The binder covered a surface of β-strands and adjoining loops on the target, a carboxypeptidase regulatory-like domain-containing protein from Lipacirellula parvula. This surface mixed exposed hydrophobic side chains with arginines and backbone groups free to form hydrogen bonds. All structures and binding outcomes described here were computed, and none came from an assay.

Target sequence: MLEALAAADGIMQQVSQRLRLAHLLILSSALAGCGPAGPTKYPVQGQVTFKGEPIVKGTMTLIPDSPAGRTATAPIADGKYSAELTEGSWTVNVQAVRETGPVIPALGEAPREQFIPAKYNRESTLKISVPSDEPEHNFALEP

Starting minibinder, 88 residues: MKIKITDIVEQENYKFVTANLYDDDGNLIAKVEALFPNNPDDDNQQIPVGKAYRDKDDPSKVYFFYDGGFGADEEYIKLLDEAIKEVE

The predicted pose of the binder on its target:
Amino acid sequence: MLEALAAADGIMQQVSQRLRLAHLLILSSALAGCGPAGPTKYPVQGQVTFKGEPIVKGTMTLIPDSPAGRTATAPIADGKYSAELTEGSWTVNVQAVRETGPVIPALGEAPREQFIPAKYNRESTLKISVPSDEPEHNFALEP
Amino acid sequence: MKIKITDIVEQENYKFVTANLYDDDGNLIAKVEALFPNNPDDDNQQIPVGKAYRDKDDPSKVYFFYDGGFGADEEYIKLLDEAIKEVE
């Protein structure tokens, strides 16, 4: 799983980190400019609510059920998301934050916690399959 | 710093790990939620962190600042990865 993250000296990285991996990501953009090298992607969109209210700010993480696919992410803004997914079945994780109190003067910002229940992220059974005849894939989440 | 894994949820296509991070005095300083795709070539991970702030005047008050998947320190990722390997 995480052998790429196995050790800091192993060049691992967190990806991210930084790296945003800018250097590790160079891999493809320099080449060919793409052509039709990648698989077809299908647009997917919809609305996400929690207790009937649009999720103002969150993240949808989509993990392909295929062992060869790559995870995708999409921001949730004002209850809406959009993504482009390759063909197949995808597990959906939803996370969102909300402020839990007033601004703390010493820090100049308000505290905030993730509030979406585990059944919609770490234990998720939410799915999207593409291609689909559905015009939108909506998620009405409950406590 | 020490990390203590609180849960590992294995799904068909990913592993989700939650953990608490403590300083050397045993104070909680972060809550970590990490999703690791099973595909080893998938480098699109998200590791949200809820960093803790303990009020200096009232140590019973702890506030969390959840960053939503970015900003995890490289040190936290390393500690988490080592802790997972010891469990597996």
């Amino acid at each position: 799983m995480l052998e790429a993250l196995a050790a800091a000296d192993g060049i691992m990285q967190q990806v991210s980190q930084r790296l945003r991996l800018a250097h590790l990501l160079i891999l493809s953009s320099a080449l060919a400019g793409c052509g039709p090298a990648g698989p077809t992607k299908y647009p997917v969109q919809g609305q996400v609510t929690f207790k009937g209210e649009p999720i103002v700010k969150g993240t949808m993480t989509l993990i392909p059920d295929s062992p060869a696919g790559r995870t995708a992410t999409a921001p949730i803004a004002d209850g809406k998301y959009s993504a482009e997914l390759t063909e197949g079945s995808w597990t959906v994780n939803v996370q969102a934050v909300r402020e839990t109190g007033p601004v703390i003067p010493a820090l100049g910002e308000a505290p905030r916690e993730q509030f979406i229940p585990a059944k919609y992220n770490r234990e998720s059974t939410l799915k999207i399959s593409v291609p689909s005849d559905e015009p939108e894939h909506n998620f009405a989440l409950e406590p | 710093m020490k990390i203590k894994i609180t849960d590992i949820v294995e799904q068909e296509n990913y592993k989700f790990v939650t953990a608490n991070l403590y300083d050397d005095d045993g104070n909680l300083i972060a809550k970590v939620e990490a999703l690791f795709p099973n595909n080893p070539d998938d480098d699109n991970q998200q590791i949200p962190v809820g960093k803790a702030y303990r009020d200096k005047d009232d140590p019973s008050k702890v506030y969390f600042f959840y960053d939503g998947g970015f900003g995890a320190d490289e040190e936290y990722i390393k500690l988490l990865d080592e802790a997972i390997k010891e469990v597996e």

Initially, the binder's first two strands and their connecting loop met target Ile63 and Arg122, while its loop from Asn39 to Asn44 followed target Pro67 to Thr71. Its fifth strand paired with the backbone of target Arg112. Each design added mutations to the best design so far, and these were kept only if predicted binding improved.

## Design 1: F36W, F65Y and E74Y

The binder carrying F36W, F65Y and E74Y fell far short of the starting design in predicted binding. Binder Phe65 had rested against target Ile104, Leu107 and Glu109 to Arg112, whereas binder Phe36 and Glu74 had no lasting target contact. The variant could not be placed reliably on the target, and no single mutation could be blamed.

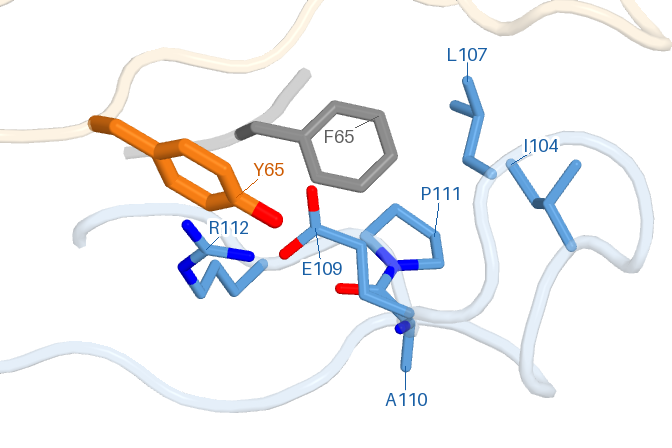
F65Y, overlaid on the earlier pose, near target Ile104, Leu107 and Glu109 to Arg112, with the old side chain gray, the new one orange and target residues blue. These views use one predicted model apiece and draw its polar contacts as dashes; the text follows the consensus of the predictions, so the two can differ.

## Design 2: N39L

When N39L was made, the binder was predicted to bind worse. Its loop residue Asn39 had hydrogen-bonded to the backbone of target Ala68 and Gly69. Leucine, whose side chain cannot form such bonds, lay against target Pro64 and Pro67 instead, and the binder shifted, drawing its Asn13 off target Ile63. This target loop apparently suited a polar partner.

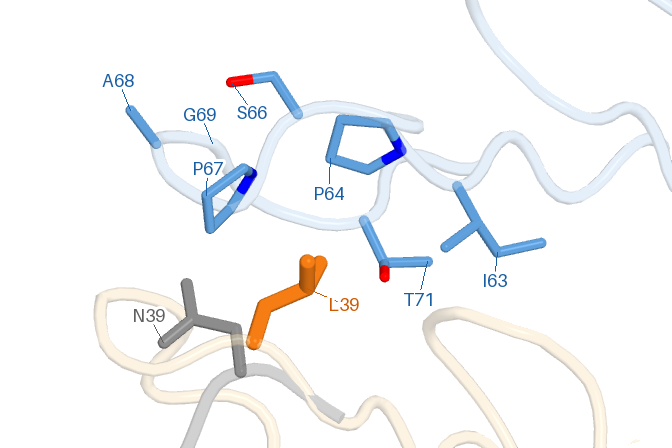
N39L with target Ile63, Pro64, Ser66 to Gly69 and Thr71.

## Design 3: D41H, Y66I and I77L

The D41H, Y66I and I77L mutant looked, in the model, about as good as the starting design. Binder His41 preserved a backbone hydrogen bond to target Arg70, and helix position 77 stayed outside the interface. Binder Tyr66 had contacted target Val97, Glu113 and Gln114 and bonded to Arg112, but isoleucine only grazed this patch. New contacts with target Thr71 in the shifted pose may have compensated.

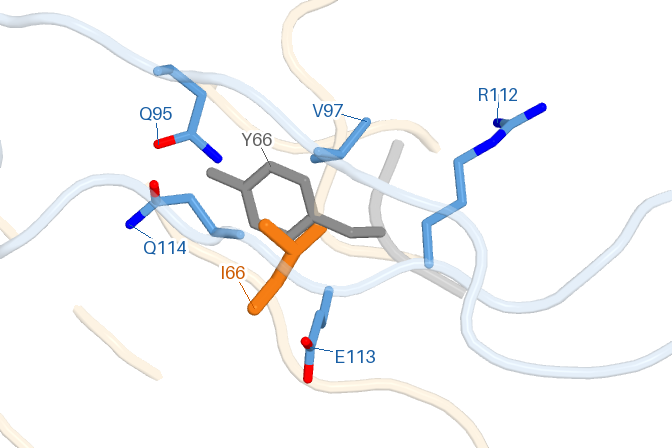
Y66I with target Gln95, Val97 and Arg112 to Gln114.

## Design 4: D42N

D42N was a large loss for predicted binding. Binder Asp42 had sat against target Arg70 and Thr71, hydrogen-bonding to both the backbone and side chain of the threonine. With asparagine, no dependable bound arrangement emerged. Because the two residues are nearly the same size, the carboxylate probably mattered, either as a hydrogen-bond acceptor or as a negative charge beside the arginine.

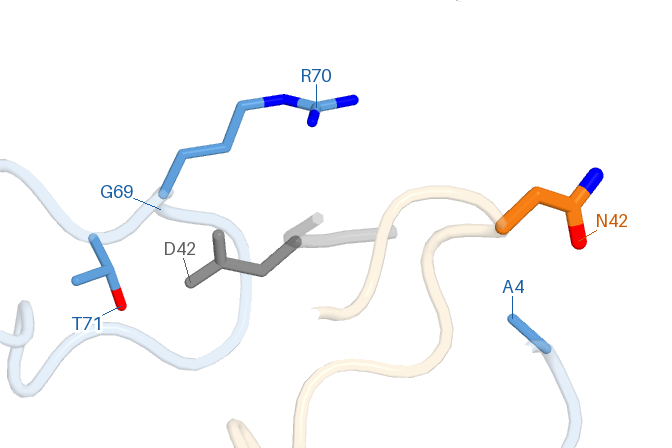
D42N, overlaid on the earlier pose, near target Gly69, Arg70 and Thr71.

## Design 5: V9Q, N39S and Y66N

The V9Q, N39S and Y66N variant, set against the starting design, was a far weaker predicted binder. The mutations touched separate parts of the interface, where binder Val9 had met target Arg122, binder Asn39 target Ala68, and binder Tyr66 target Val97. The resulting complex was too uncertain to show which change mattered most.

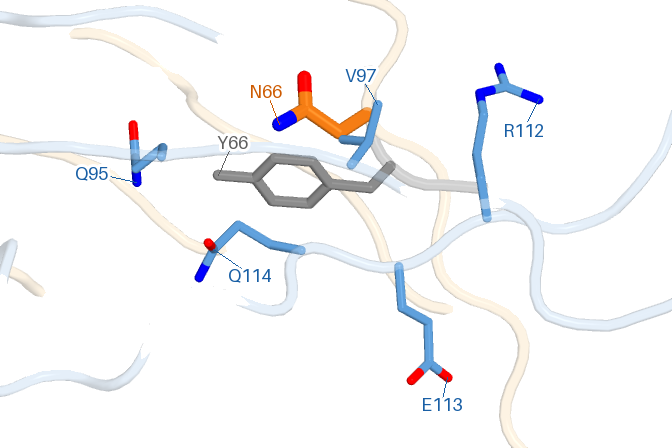
Y66N, overlaid on the earlier pose, near target Gln95, Val97 and Arg112 to Gln114.

## Design 6: F65T

The binder carrying F65T roughly matched the starting design in predicted binding. On its fifth strand, the broad contact of Phe65 with the target loop around Leu107 gave way to a light touch on target Arg112. The contacts did not explain this tolerance, although threonine favors β-strands and may have supported the neighboring backbone pairing.

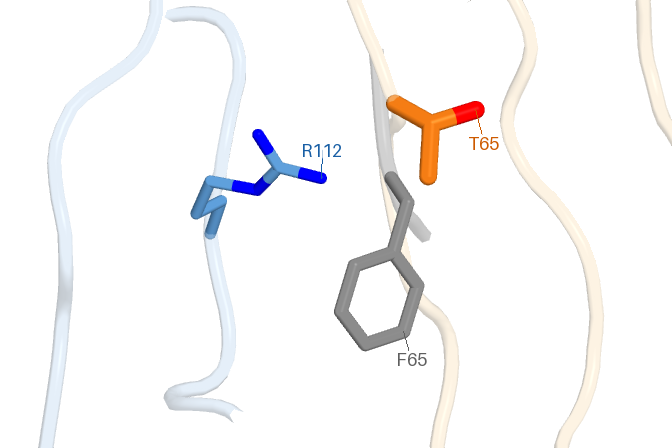
F65T beside target Arg112, with the old binder overlaid on the new pose.

## Design 7: T18D, P37F and D41Y

With T18D, P37F and D41Y, the binder was predicted to bind far worse. Its Thr18 had made no persistent target contact, its Pro37 had brushed target Thr71, and its Asp41 backbone had bonded to target Arg70. No reliable pose was found. A new charge or bulky ring within the binder's sheet may have disturbed the fold, but the mutations were not separated.

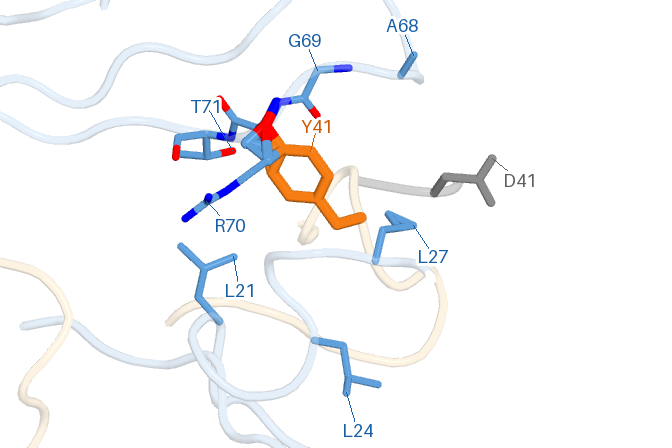
D41Y with target Leu21, Leu24, Leu27 and Ala68 to Thr71.

## Design 8: I84N

The I84N mutant looked like a large step backward in the prediction and had no well-defined position on the target. Binder Ile84 lay in the helix without steady target contact, so the interface offered no explanation. A polar residue there may have weakened the packing of helix against sheet.

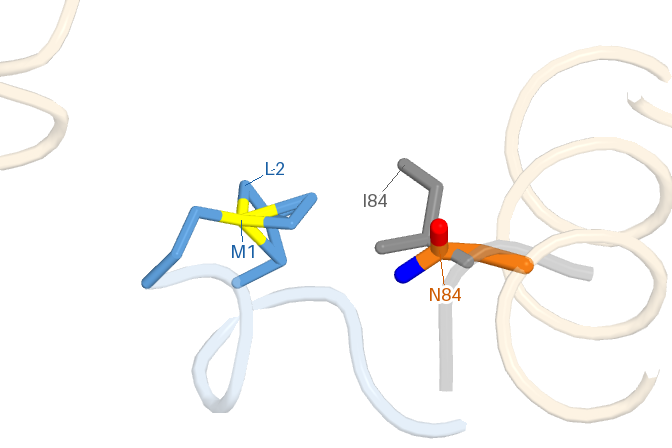
I84N, overlaid on the earlier pose, with target Met1 and Leu2.

## Design 9: Y53W

Y53W was a loss for modelled binding. Both rings, projecting from the binder's fourth strand, reached target Leu107. With tryptophan, however, the pose moved: binder Phe65 left target Ile104, and binder Tyr66 lost its backbone pairing with target Arg112. The larger ring plausibly crowded the adjacent strand.

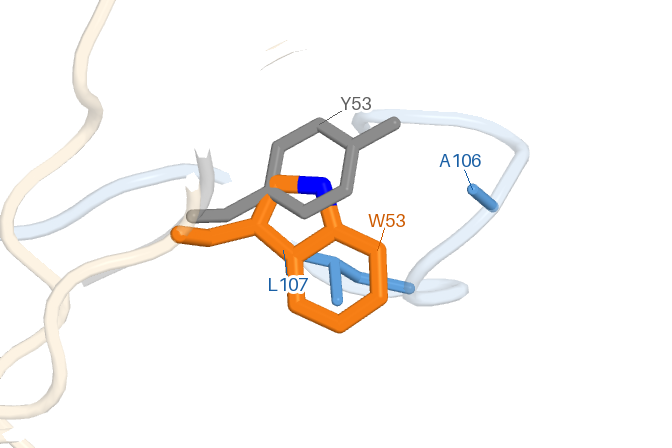
Y53W with target Ala106 and Leu107.

## Design 10: Q11K, D41E and Q45R

The Q11K, D41E and Q45R variant was a stronger predicted binder than the starting design, and all three loop mutations were carried forward. Binder Lys11 kept a hydrogen bond to the backbone of target Ser124 but lost that to Arg122. Binder Glu41 retained the backbone bond to target Arg70, and binder Arg45 made no lasting contact. The pose shifted, bringing binder Phe16 onto target Asn121 and binder Glu33 onto target Gln114. The benefit may therefore have been indirect, and could not be assigned to one mutation.

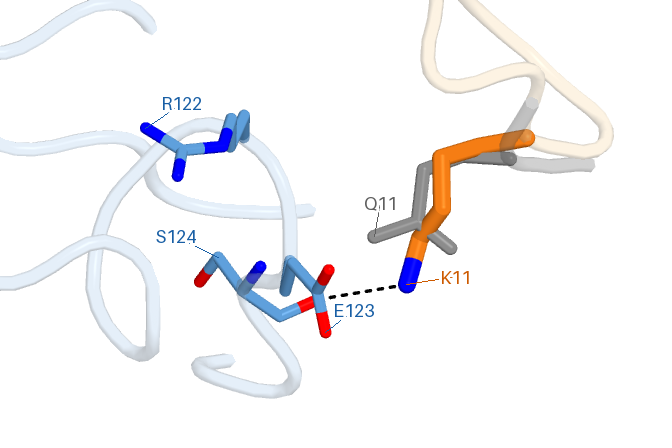
Q11K with target Arg122, Glu123 and Ser124.

## Design 11: D42Q

The binder carrying D42Q greatly underperformed the best design so far in predicted binding. Glutamine gave up the aspartate's bonds to target Thr71 and reached the backbone of target Ser66 and Gly69. As the binder moved, its Asn13 lost target Ile63. Both amides tried at position 42 thus fared poorly, suggesting a need for the carboxylate.

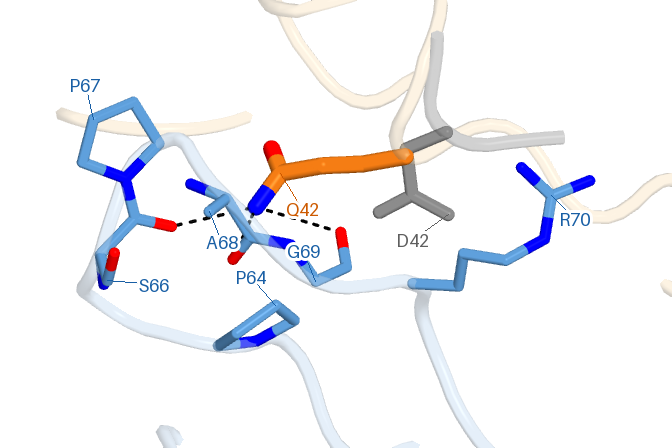
D42Q with target Pro64 and Ser66 to Arg70, the old binder overlaid on the new pose.

## Design 12: D7P

When D7P was introduced, the binder was expected to bind worse. Its Asp7 had only lightly touched target Arg122, and proline made no steady contact. Proline lacks a backbone NH and may have distorted the first strand. Consistent with this, the pose shifted, separating binder Lys11 from target Ser124 and binder Glu33 from target Gln114.

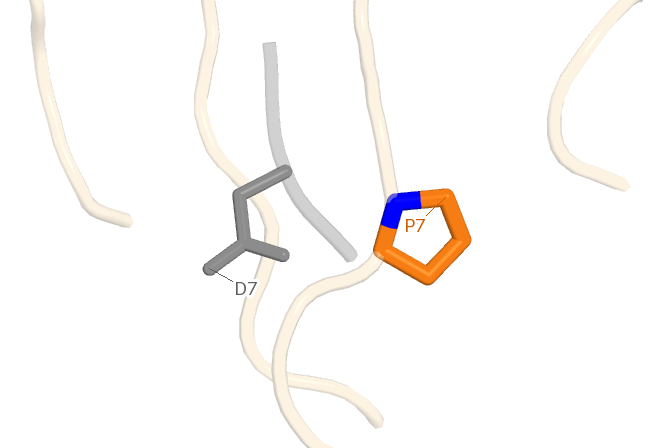
D7P, with the old binder overlaid on the new pose and no target residue near enough to draw.

## Design 13: G68L

The G68L mutant looked like an improvement in the model and became the best design so far. Binder Gly68, in the loop after the fifth strand, had offered only a backbone hydrogen bond to target Thr59. In an adjusted pose, leucine settled against target Gly58, Gln95, Ala96 and Val97. Covering this partly hydrophobic strand surface probably outweighed the lost bond.

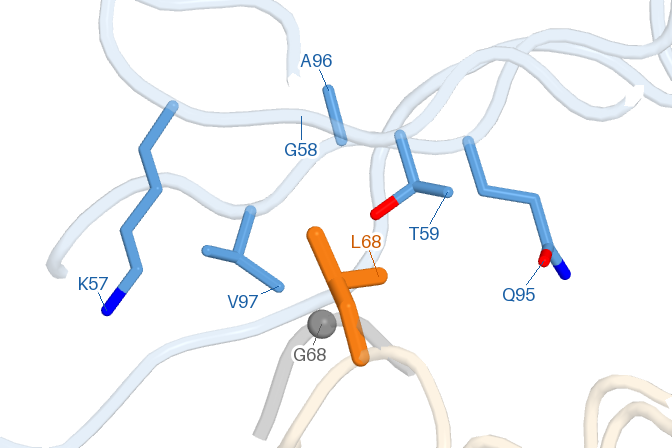
G68L with target Lys57 to Thr59 and Gln95 to Val97.

## Design 14: F70Y

F70Y was essentially neutral for predicted binding and was not kept. Neither ring at this binder loop position engaged the target steadily, so the added hydroxyl apparently found no partner there.

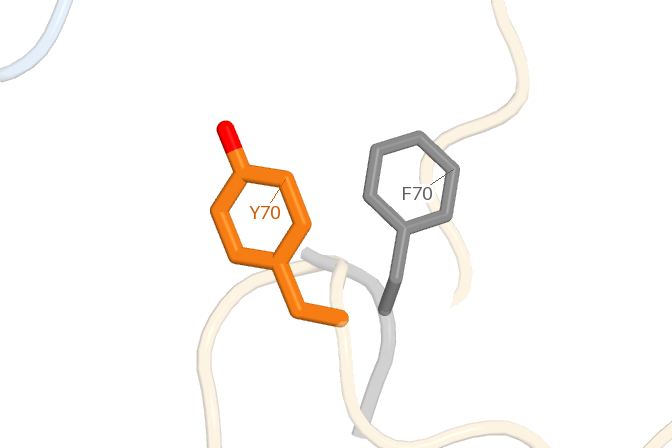
F70Y, with no target residue near enough to draw.

## Design 15: L68A

The L68A variant, set against the best design so far, was a weaker predicted binder. Alanine recovered the backbone bond to target Thr59, but of the target patch that leucine had covered it reached only Ala96. This supported the inference that hydrophobic bulk was worth more here than that bond.

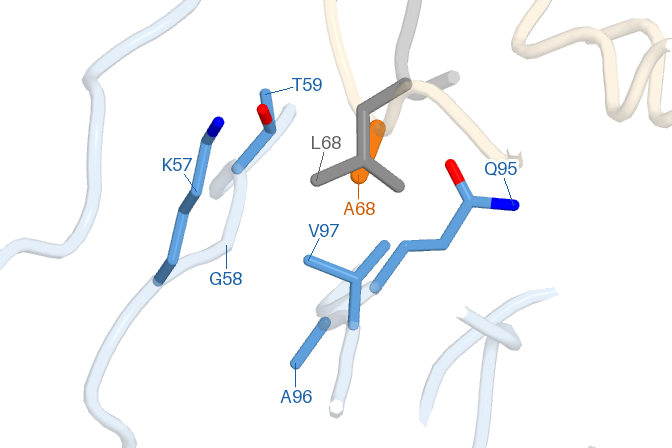
L68A with target Lys57 to Thr59 and Gln95 to Val97.

## Design 16: K11Q

The binder carrying the reversion K11Q about equalled the best design so far in computed binding, so Lys11 stayed. Both residues lay against target Glu123 and bonded to the backbone of target Ser124, and glutamine also regained the bond to target Arg122. Lysine thus seemed dispensable, pointing to D41E, Q45R or both as the likelier source of the gain in design 10.

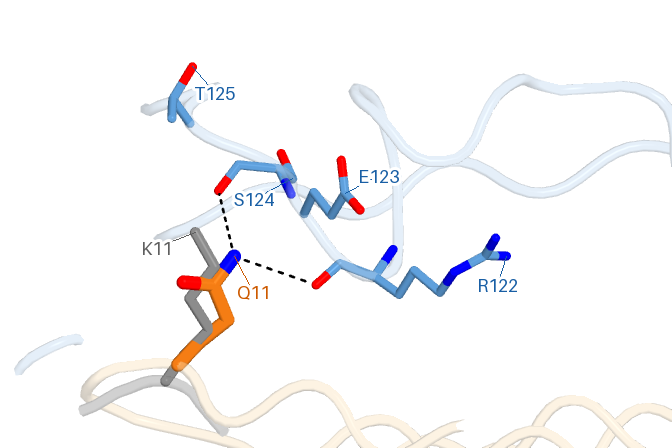
K11Q with target Arg122 to Thr125.

## Design 17: P48L

With P48L, the binder was predicted to bind better, and the mutation was retained. Its Pro48, on the fourth strand, had scarcely reached target Gln95, whereas leucine rested against target Gln114. Binder Leu68 also gained contact with target Lys57, although some interactions lapsed, including a hydrogen bond from binder Tyr14 to target Asn93. Better packing, a more regular strand without proline, or both could account for the gain.

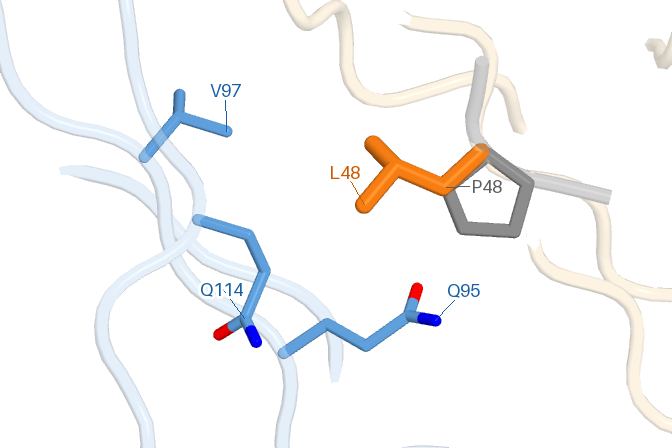
P48L with target Gln95, Val97 and Gln114.

## Design 18: F70Y alongside Leu48

The F70Y mutant, now made in the binder containing Leu48, looked neither better nor worse in the prediction and was not kept. Position 70 had no lasting target contact with either ring, and a new contact between binder Leu48 and target Gln95 brought no evident benefit.

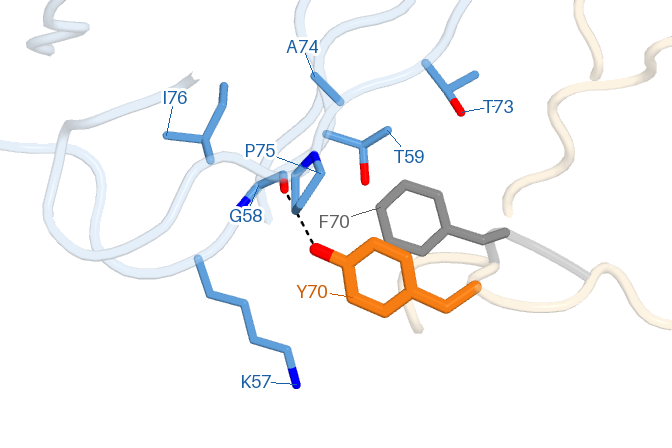
F70Y with target Lys57 to Thr59 and Thr73 to Ile76.

## What the predictions favored

The best design overall was design 17, which carried Q11K, D41E, Q45R, P48L and G68L. It was predicted to bind far better than the starting design, and its interface was modelled with confidence.

Final sequence: MKIKITDIVEKENYKFVTANLYDDDGNLIAKVEALFPNNPEDDNRQILVGKAYRDKDDPSKVYFFYDLGFGADEEYIKLLDEAIKEVE

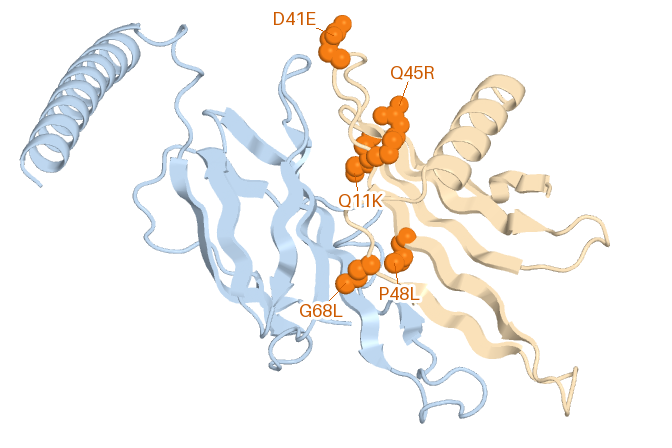
The whole final complex, with the target pale blue, the binder pale orange and side chains that differ from the start as orange spheres.

The predictions favored polar partners for the target loop from Pro67 to Thr71. In the binder, this meant aspartate at position 42 and asparagine at 39, with Asp43 forming a salt bridge to target Arg70. On the target's strands they favored aliphatic bulk, with binder Leu68 over target Gly58, Gln95 and Val97, and binder Leu48 against target Gln114. Binder Glu41 and Arg45 accompanied a gain, but their separate contributions remained unknown.

Binder Asn13, Tyr14 and Leu35 around target Ile63, binder Val9 and Phe16 against target Arg122, and backbone pairing of binder Phe64 and Tyr66 with target Arg112 also carried the modelled interface, though none was mutated alone. There was latitude at binder position 11 (lysine or glutamine), 65 (phenylalanine or threonine) and 70 (phenylalanine or tyrosine). The predictions disfavored an amide at binder position 42, leucine at 39, a small residue at 68 and tryptophan at 53, as well as changes likely to strain the fold, such as proline at strand position 7 or asparagine in place of the helix's Ile84.